Mutating a minibinder against a DUF11 domain-containing protein

A proline in a loop of the target, a DUF11 domain-containing protein from Hyphomicrobiales, sits against the first strand of the starting 75-residue minibinder. That strand also pairs, backbone to backbone, with a strand of the target. Every structure and change in binding described here comes from computation, not experiment.

Target sequence: MRHWIISSLLAAGLSLASWNVVAQEQAAPLSASLAAQSVETGEDGKETFSSADAAAPGDLLQYTGRYSNVSKEPLSGLIINGPIPANTSFIDAGLAVSQKAAFEVLIEGESWQSVPAYKTVVLADGTKSRVVAEASDYRQIRWRLAEALAPGATLVTVYRVQVGQ

Starting design: MSEARRRRYLLVPFTIYFRRAGADSPIRVIAGVAFILPNGSVVMFERVYDEEELEEIDEEELEEEFEEELEEFLE

Modelled complex:
Amino acid sequence: MRHWIISSLLAAGLSLASWNVVAQEQAAPLSASLAAQSVETGEDGKETFSSADAAAPGDLLQYTGRYSNVSKEPLSGLIINGPIPANTSFIDAGLAVSQKAAFEVLIEGESWQSVPAYKTVVLADGTKSRVVAEASDYRQIRWRLAEALAPGATLVTVYRVQVGQ
Amino acid sequence: MSEARRRRYLLVPFTIYFRRAGADSPIRVIAGVAFILPNGSVVMFERVYDEEELEEIDEEELEEEFEEELEEFLE
């Protein structure tokens, strides 16, 4: 019963990009969707999910991405970026269905790294030191798939952020 | 006061690198922004680039362009 999220965007480039549609096969071989939910933990430790429309400072948000290969050919070299929205801090990431994917993070001033990630700090005497970065230092995250995504297959990504002040 | 700080939407930039397997195909990149609206709906805008083209793109400028497109879409 989904009827307007990702496919609409690919077709929606439409009105102005229609001059290019004639020269293309399908607009993109990958169909992507993203959902956001607020997460609350009850007394019994069970989590409940609700609409993110009421997200307030301190709330935990979960982003679920779904990426489907809608072409007839395997797609390889997939790198899926899960950026961290402004005014939020990264908490945790978990692959729901994907196997053989490397999780990488980007910290300001650094290259993409696996976890545990490091950052360079400048000490009071001007020398540089490498320290283990905290999750709050992550500016972006991504998943690098080792294997091709088969035609018709769907990759699911999940990560959480906390809304700041 | 707290109403003045509410966001009308969340802005989530995304990139997806891909190529066709089994061929000597170039790497392509889908770069865009997903806007998550207050009612939970998601509106996504994107462009497809060759990998080299992406190196010349300023992400902040692209985001600003998509924010303008979103405002037009919502009018």
């Amino acid at each position: 019963m989904r009827h307007w999220i990702i496919s609409s965007l690919l077709a929606a480039g439409l009105s102005l990009a229609s001059w290019n549609v004639v020269a293309q096969e399908q607009a993109a071989p990958l169909s992507a969707s993203l959902a956001a939910q607020s997460v609350e933990t009850g007394e019994d430790g069970k989590e409940t999910f609700s609409s993110a429309d009421a997200a307030a400072p301190g709330d935990l948000l979960q982003y679920t991405g779904r990426y489907s290969n809608v072409s007839k050919e395997p797609l390889s070299g997939l790198i899926i970026n899960g950026p961290i929205p402004a005014n939020t801090s990264f908490i945790d990431a978990g692959l729901a269905v994907s196997q053989k994917a490397a999780f990488e993070v980007l910290i300001e001033g650094e290259s993409w790294q696996s976890v545990p990630a490091y950052k360079t700090v400048v000490l009071a005497d001007g020398t540089k030191s490498r320290v283990v970065a905290e999750a709050s230092d992550y500016r972006q995250i991504r998943w690098r798939l080792a294997e091709a995504l088969a035609p018709g297959a769907t990759l699911v990504t999940v990560y959480r952020v906390q809304v700041g002040q | 006061m707290s109403e003045a700080r509410r966001r009308r939407y969340l802005l989530v930039p995304f990139t997806i690198y891909f190529r066709r397997a089994g061929a000597d195909s170039p790497i392509r990149v889908i770069a865009g922004v997903a806007f998550i609206l207050p009612n939970g709906s998601v509106v996504m805008f994107e462009r497809v680039y060759d990998e080299e083209e992406l190196e010349e793109i300023d992400e902040e400028e692209l985001e600003e362009e998509f924010e303008e497109e979103l405002e037009e879409f919502l009018e």

Each mutant is built on and compared with the working design, the best one so far. Mutations are always in the binder.

1. What follows from P to V at position 13, I to F at 30, F to M at 45 and E to M at 46? Prediction: Affinity falls. Of these strand residues, only P13 had a steady contact, with target P83. The mutant cannot be placed reliably on the target, so the cause is unclear, and the starting design stays.

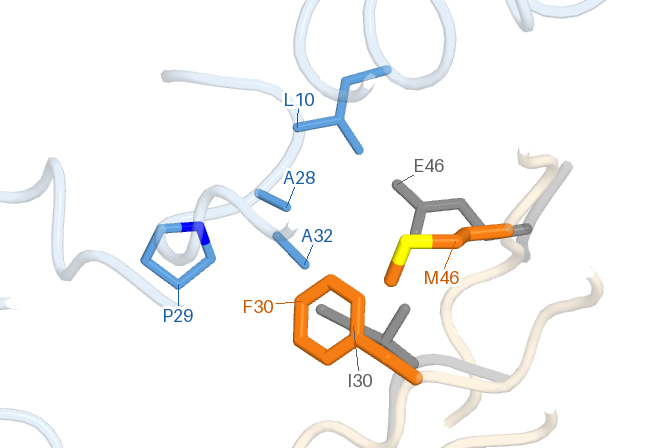
E to M at 46 and I to F at 30, overlaid on the earlier pose near target L10, A28, P29 and A32, with old side chains gray, new ones orange and target residues blue. Throughout, dashed lines are the polar contacts of just the one model drawn; the text counts only contacts that most of the models share.

2. How does the binder fare with R to Y at position 19, S to Y at 41, V to Y at 43 and E to Y at 46? Prediction: Affinity is lower. Loop residue R19 lay against target S76 and bonded to its backbone, while the others, in the third strand, had no stable contacts. No dependable pose emerges to explain the loss, and the tyrosines are dropped.

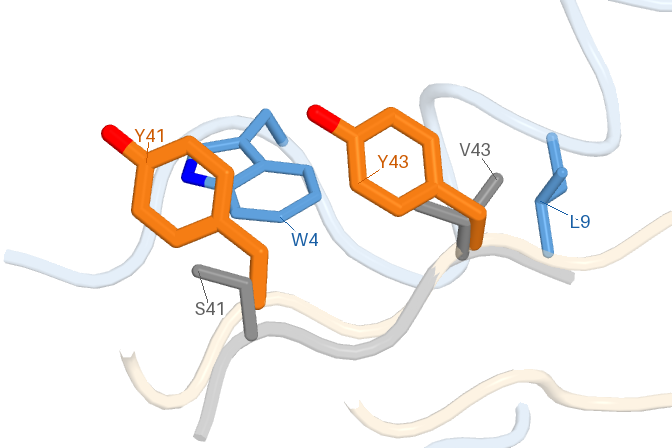
S to Y at 41 and V to Y at 43, overlaid on the earlier pose near target W4 and L9.

3. What about T to H at position 15 and F to Q at 18, both in the first strand? Prediction: Affinity falls, and the mutant is set aside. T15 paired with the backbone of target N81, and F18 rested on target P29, L75 and L78. Polar glutamine may suit that greasy patch poorly, but the new pose is too uncertain to tell.

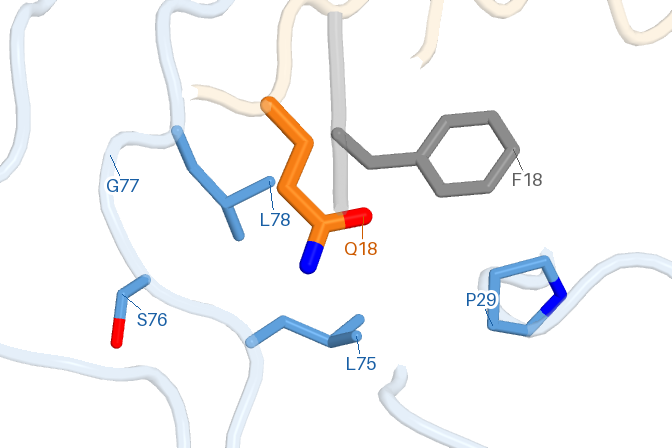
F to Q at 18, with target P29, L75 and L78.

4. What comes of L to Y at position 10 and A to G at 21? Prediction: Affinity rises, making this the working design. In the first strand, L10 only grazed target Y63, whereas tyrosine lies against target P85. Loop residue G21 gives up alanine's packing on target P74, keeps the backbone bond to it and adds one to target S76. Either mutation could be responsible.

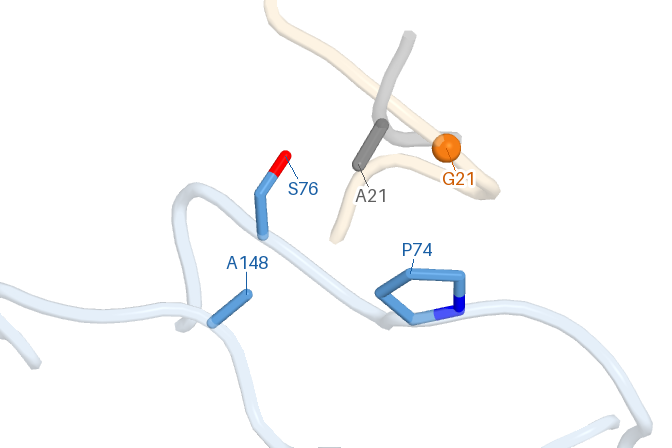
A to G at 21, with target P74 and S76.

5. What is the effect of I to F at position 36 and V to E at 48? Prediction: Affinity is much higher, and both mutations are kept. In the second strand, I36 touched target Y63, while phenylalanine also reaches target L34, P83 and P85. E48 only skims target A28, where valine had packed. As the binder shifts, its F14 meets target N81 and its A34 meets target P83. The ring filling a hydrophobic hollow is the likeliest explanation, though it is not tested alone.

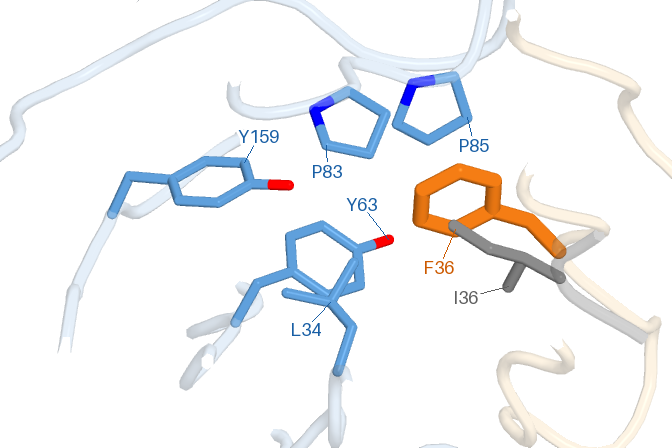
I to F at 36, with target L34, Y63, P83 and P85.

6. What happens with Y to W at position 17, R to Q at 19, G to F at 40 and E to Q at 53? Prediction: Affinity falls sharply, so the working design stands. Positions 17 and 19 keep their contacts, and 53 still has none. F40, in the third strand, newly packs against target A55, L61 and V163, but binder Y10 leaves target P85 and N87. The added bulk may push the binder out of place.

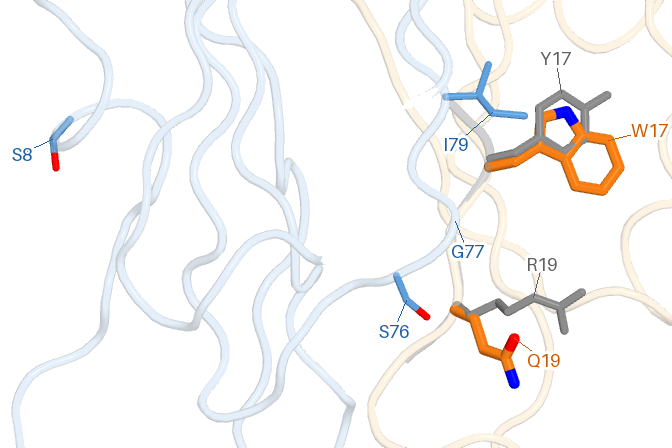
Y to W at 17 and R to Q at 19, with target S76, G77 and I79.

7. Where do F to S at position 14, A to K at 34, R to M at 47 and E to F at 59 lead? Prediction: Affinity is far lower, and none is retained. Binder F14 and A34 both lay against target P83, while R47 and E59 made little or no contact. Polar replacements plausibly spoil the packing around that proline, although there is no trustworthy pose to confirm it.

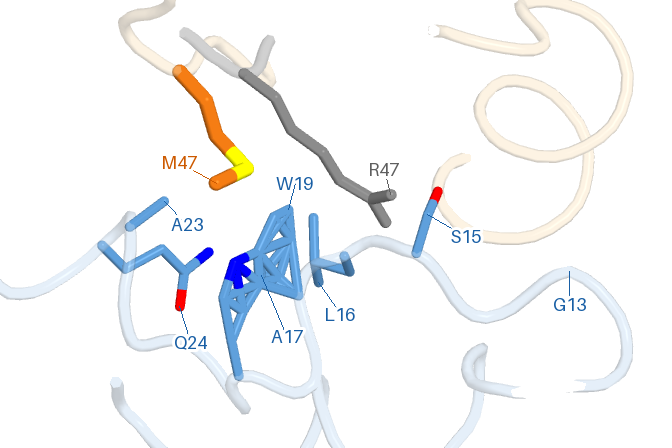
R to M at 47, with target L16, A17 and W19.

8. How do I to R at position 30, F to H at 36, E to N at 59 and L to I at 62 play out? Prediction: A large fall in affinity rules this mutant out. Arginine largely loses isoleucine's packing on target L30. H36 hydrogen-bonds to target A52 and Y63 but abandons target L34, P83 and P85, and neither 59 nor 62 holds a contact. Polar bonds appear to be a poor trade for hydrophobic packing here.

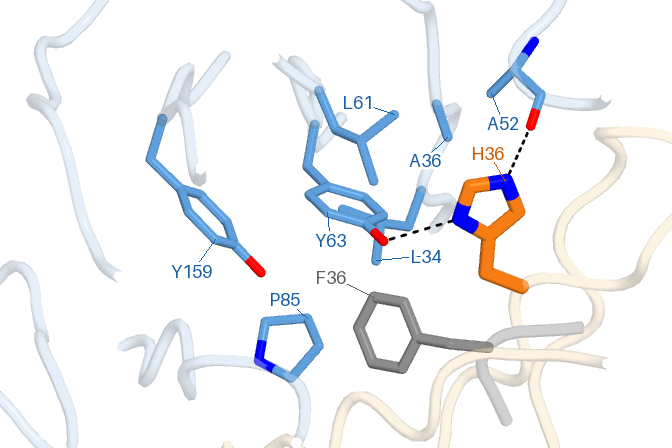
F to H at 36, with target L34, A52, Y63 and P85.

9. What results from R to Q at position 20, I to E at 57, D to N at 58 and L to P at 62? Prediction: Affinity is lower, and the working design is unchanged. Loop residue 20 moves from target P29 to S71, E73 and L75, and binder G21 loses its bonds to target P74 and S76. The other new residues make no steady contact, though proline could disturb the second helix.

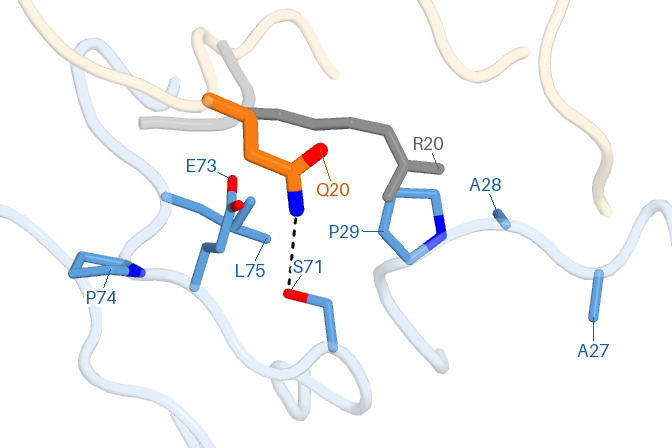
R to Q at 20, with target P29, S71, E73 and L75.

10. What do V to M at position 12 and I to V at 57 do? Prediction: Affinity falls steeply, so both are discarded. V12, in the first strand, fitted against target P83, I84 and P85. Methionine keeps only P83 and reaches target Y159, while binder Y10, F14 and A34 lose contacts. Position 57 is marginal either way, which suggests that the longer chain at 12 fits badly.

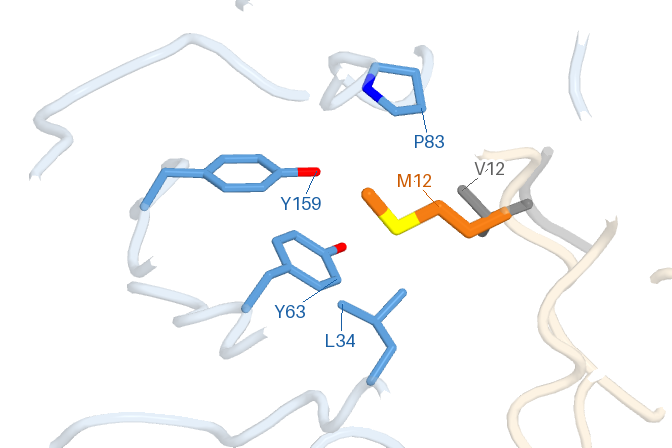
V to M at 12, with the old binder overlaid on the new pose, near target Y63, P83 and Y159.

11. What about T to L at position 15, Y to N at 17, E to K at 53 and E to S at 59? Prediction: Affinity is lower, and the mutations go no further. L15 and N17 still pair with target N81 and I79, as expected of bonds made by the backbone, and K53 and S59 have no steady partners. Binder F14 slips off target N81, but the contacts offer no clear explanation.

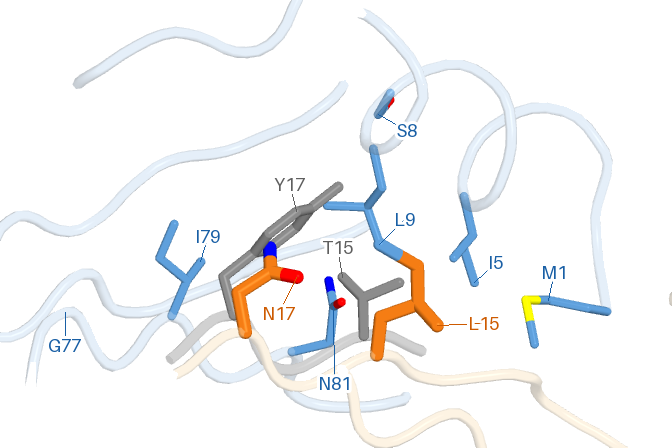
T to L at 15 and Y to N at 17, with target I79 and N81.

12. What follows from N to R at position 39 and E to W at 59? Prediction: Affinity is about the same, so the working design remains. Loop residue N39 barely reached target D53, and arginine forms a salt bridge with it. W59 loses glutamate's faint contact with target W4. The salt bridge may be too exposed to water to add much.

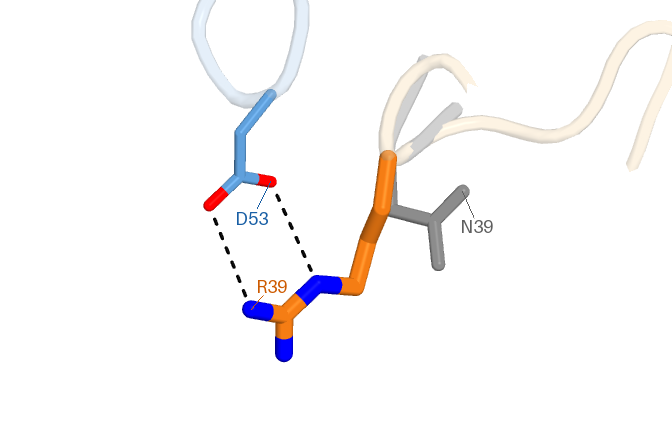
N to R at 39, with target D53.

13. How does the binder respond to Y to E at position 17 and E to R at 55? Prediction: Affinity hardly moves, and neither is adopted. E17 keeps tyrosine's backbone bond and packing with target I79, while R55, in the first helix, just brushes target L14. That pairing apparently needs no aromatic ring.

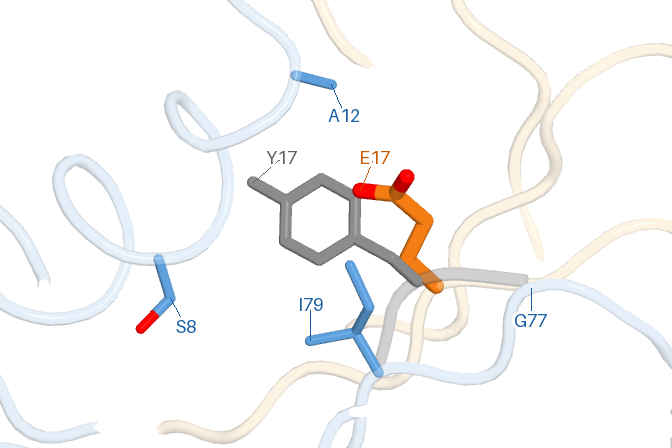
Y to E at 17, with target G77 and I79.

14. What comes of I to Y at position 30, A to L at 31, V to I at 43 and E to D at 55? Prediction: Affinity rises, giving a new working design. Y30 keeps isoleucine's packing on target L30, adds target P29 and hydrogen-bonds to the L30 backbone. Where A31 only grazed target S8, leucine settles against target W4 and I6. Positions 43 and 55 stay out of contact, so the larger second-strand residues probably help, though the whole pose also shifts.

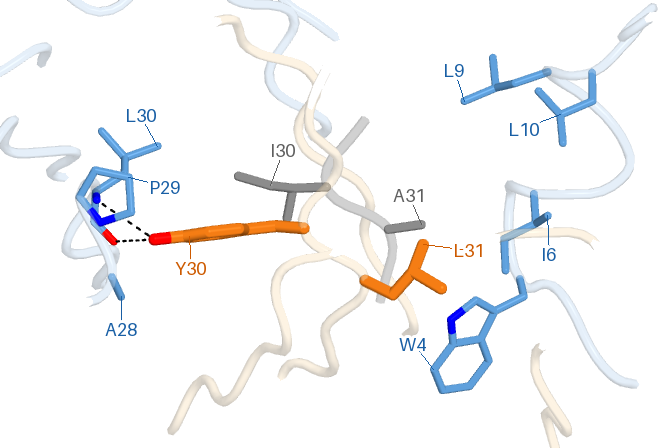
I to Y at 30 and A to L at 31, with target W4, I6, P29 and L30.

15. What happens with G to F at position 21 and F to S at 66? Prediction: Affinity is much lower, and the mutant is rejected. F21 touches target E73 but forfeits glycine's backbone bonds to target P74 and S76. In the second helix, serine loses phenylalanine's packing on target W4. Either loss could account for the fall.

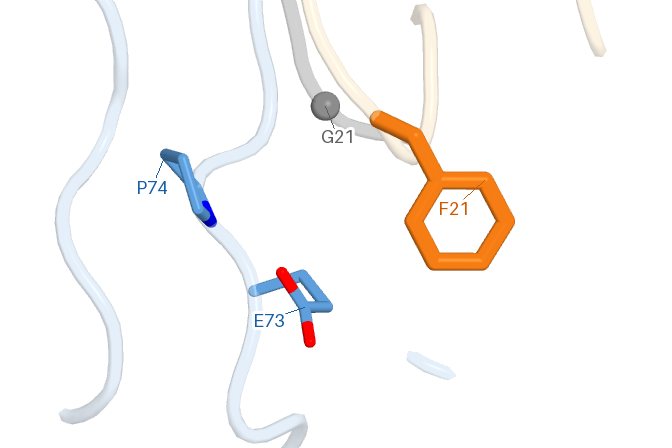
G to F at 21, with target E73 and P74.

16. What is the effect of G to N at position 40 and E to I at 52? Prediction: Affinity falls, leaving the working design in place. N40 packs and hydrogen-bonds with target A52, which glycine barely reached, and position 52 of the binder stays out of contact. However, binder P38 loses its backbone bond to target A54. As in mutant 6, a side chain at 40 may cost more than it gains.

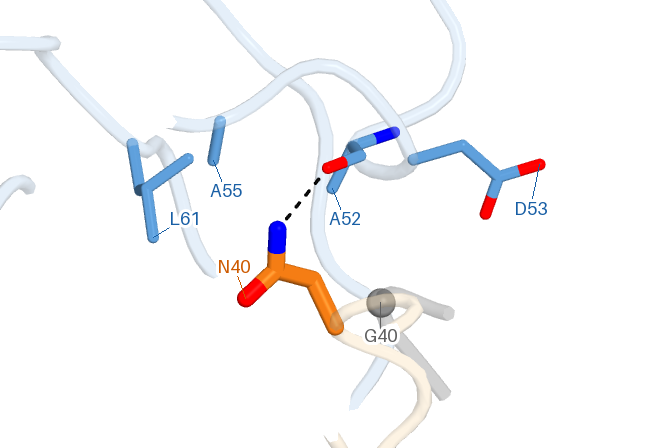
G to N at 40, with target A52 and D53.

17. What about Y to L at position 17 and L to D at 54? Prediction: Affinity is lower, so neither is kept. L17 holds on to target I79 but loses tyrosine's contact with target L9. In the first helix, aspartate gives up leucine's packing on target I6. Shedding hydrophobic contact with the target's N-terminal helix is a plausible cause.

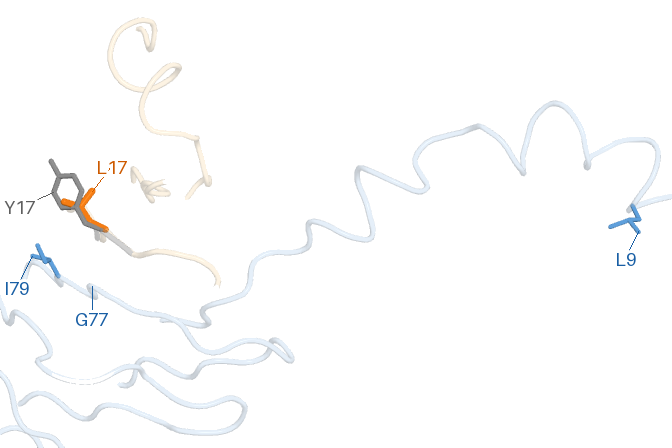
Y to L at 17, with target L9 and I79.

The best design is mutant 14, which also carries the mutations of mutants 4 and 5. Its modelled interface is confident, and its predicted affinity is far higher than that of the starting design.

Final design: MSEARRRRYYLVPFTIYFRRGGADSPIRVYLGVAFFLPNGSVIMFEREYDEEELDEIDEEELEEEFEEELEEFLE

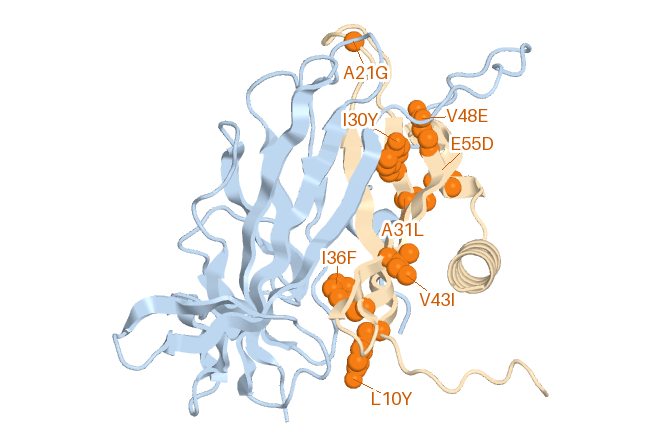
The final complex, with the target pale blue, the binder pale orange and side chains that differ from the start as orange spheres.

What does this target want from a binder? Since mutations came in groups, preferences at single positions are inferences. The predictions favor backbone pairing from binder positions 15, 17, 19 and 21 to target N81, I79, S76 and P74, with glycine at 21. Around target P83 and P85, they favor close hydrophobic packing from a compact V12, a small A34 and aromatic F14 and F36, with Y10 nearby. Binder F18 and Y30 cover target P29, while L31, L54 and F66 give nonpolar cover to target W4 and I6.

The predictions argue against polar replacements at these packing positions, a longer chain at 12, bulk at 21 and a side chain at 40. An extra hydrogen bond or salt bridge at the rim brings no evident predicted gain, and is best avoided if it displaces the central contacts.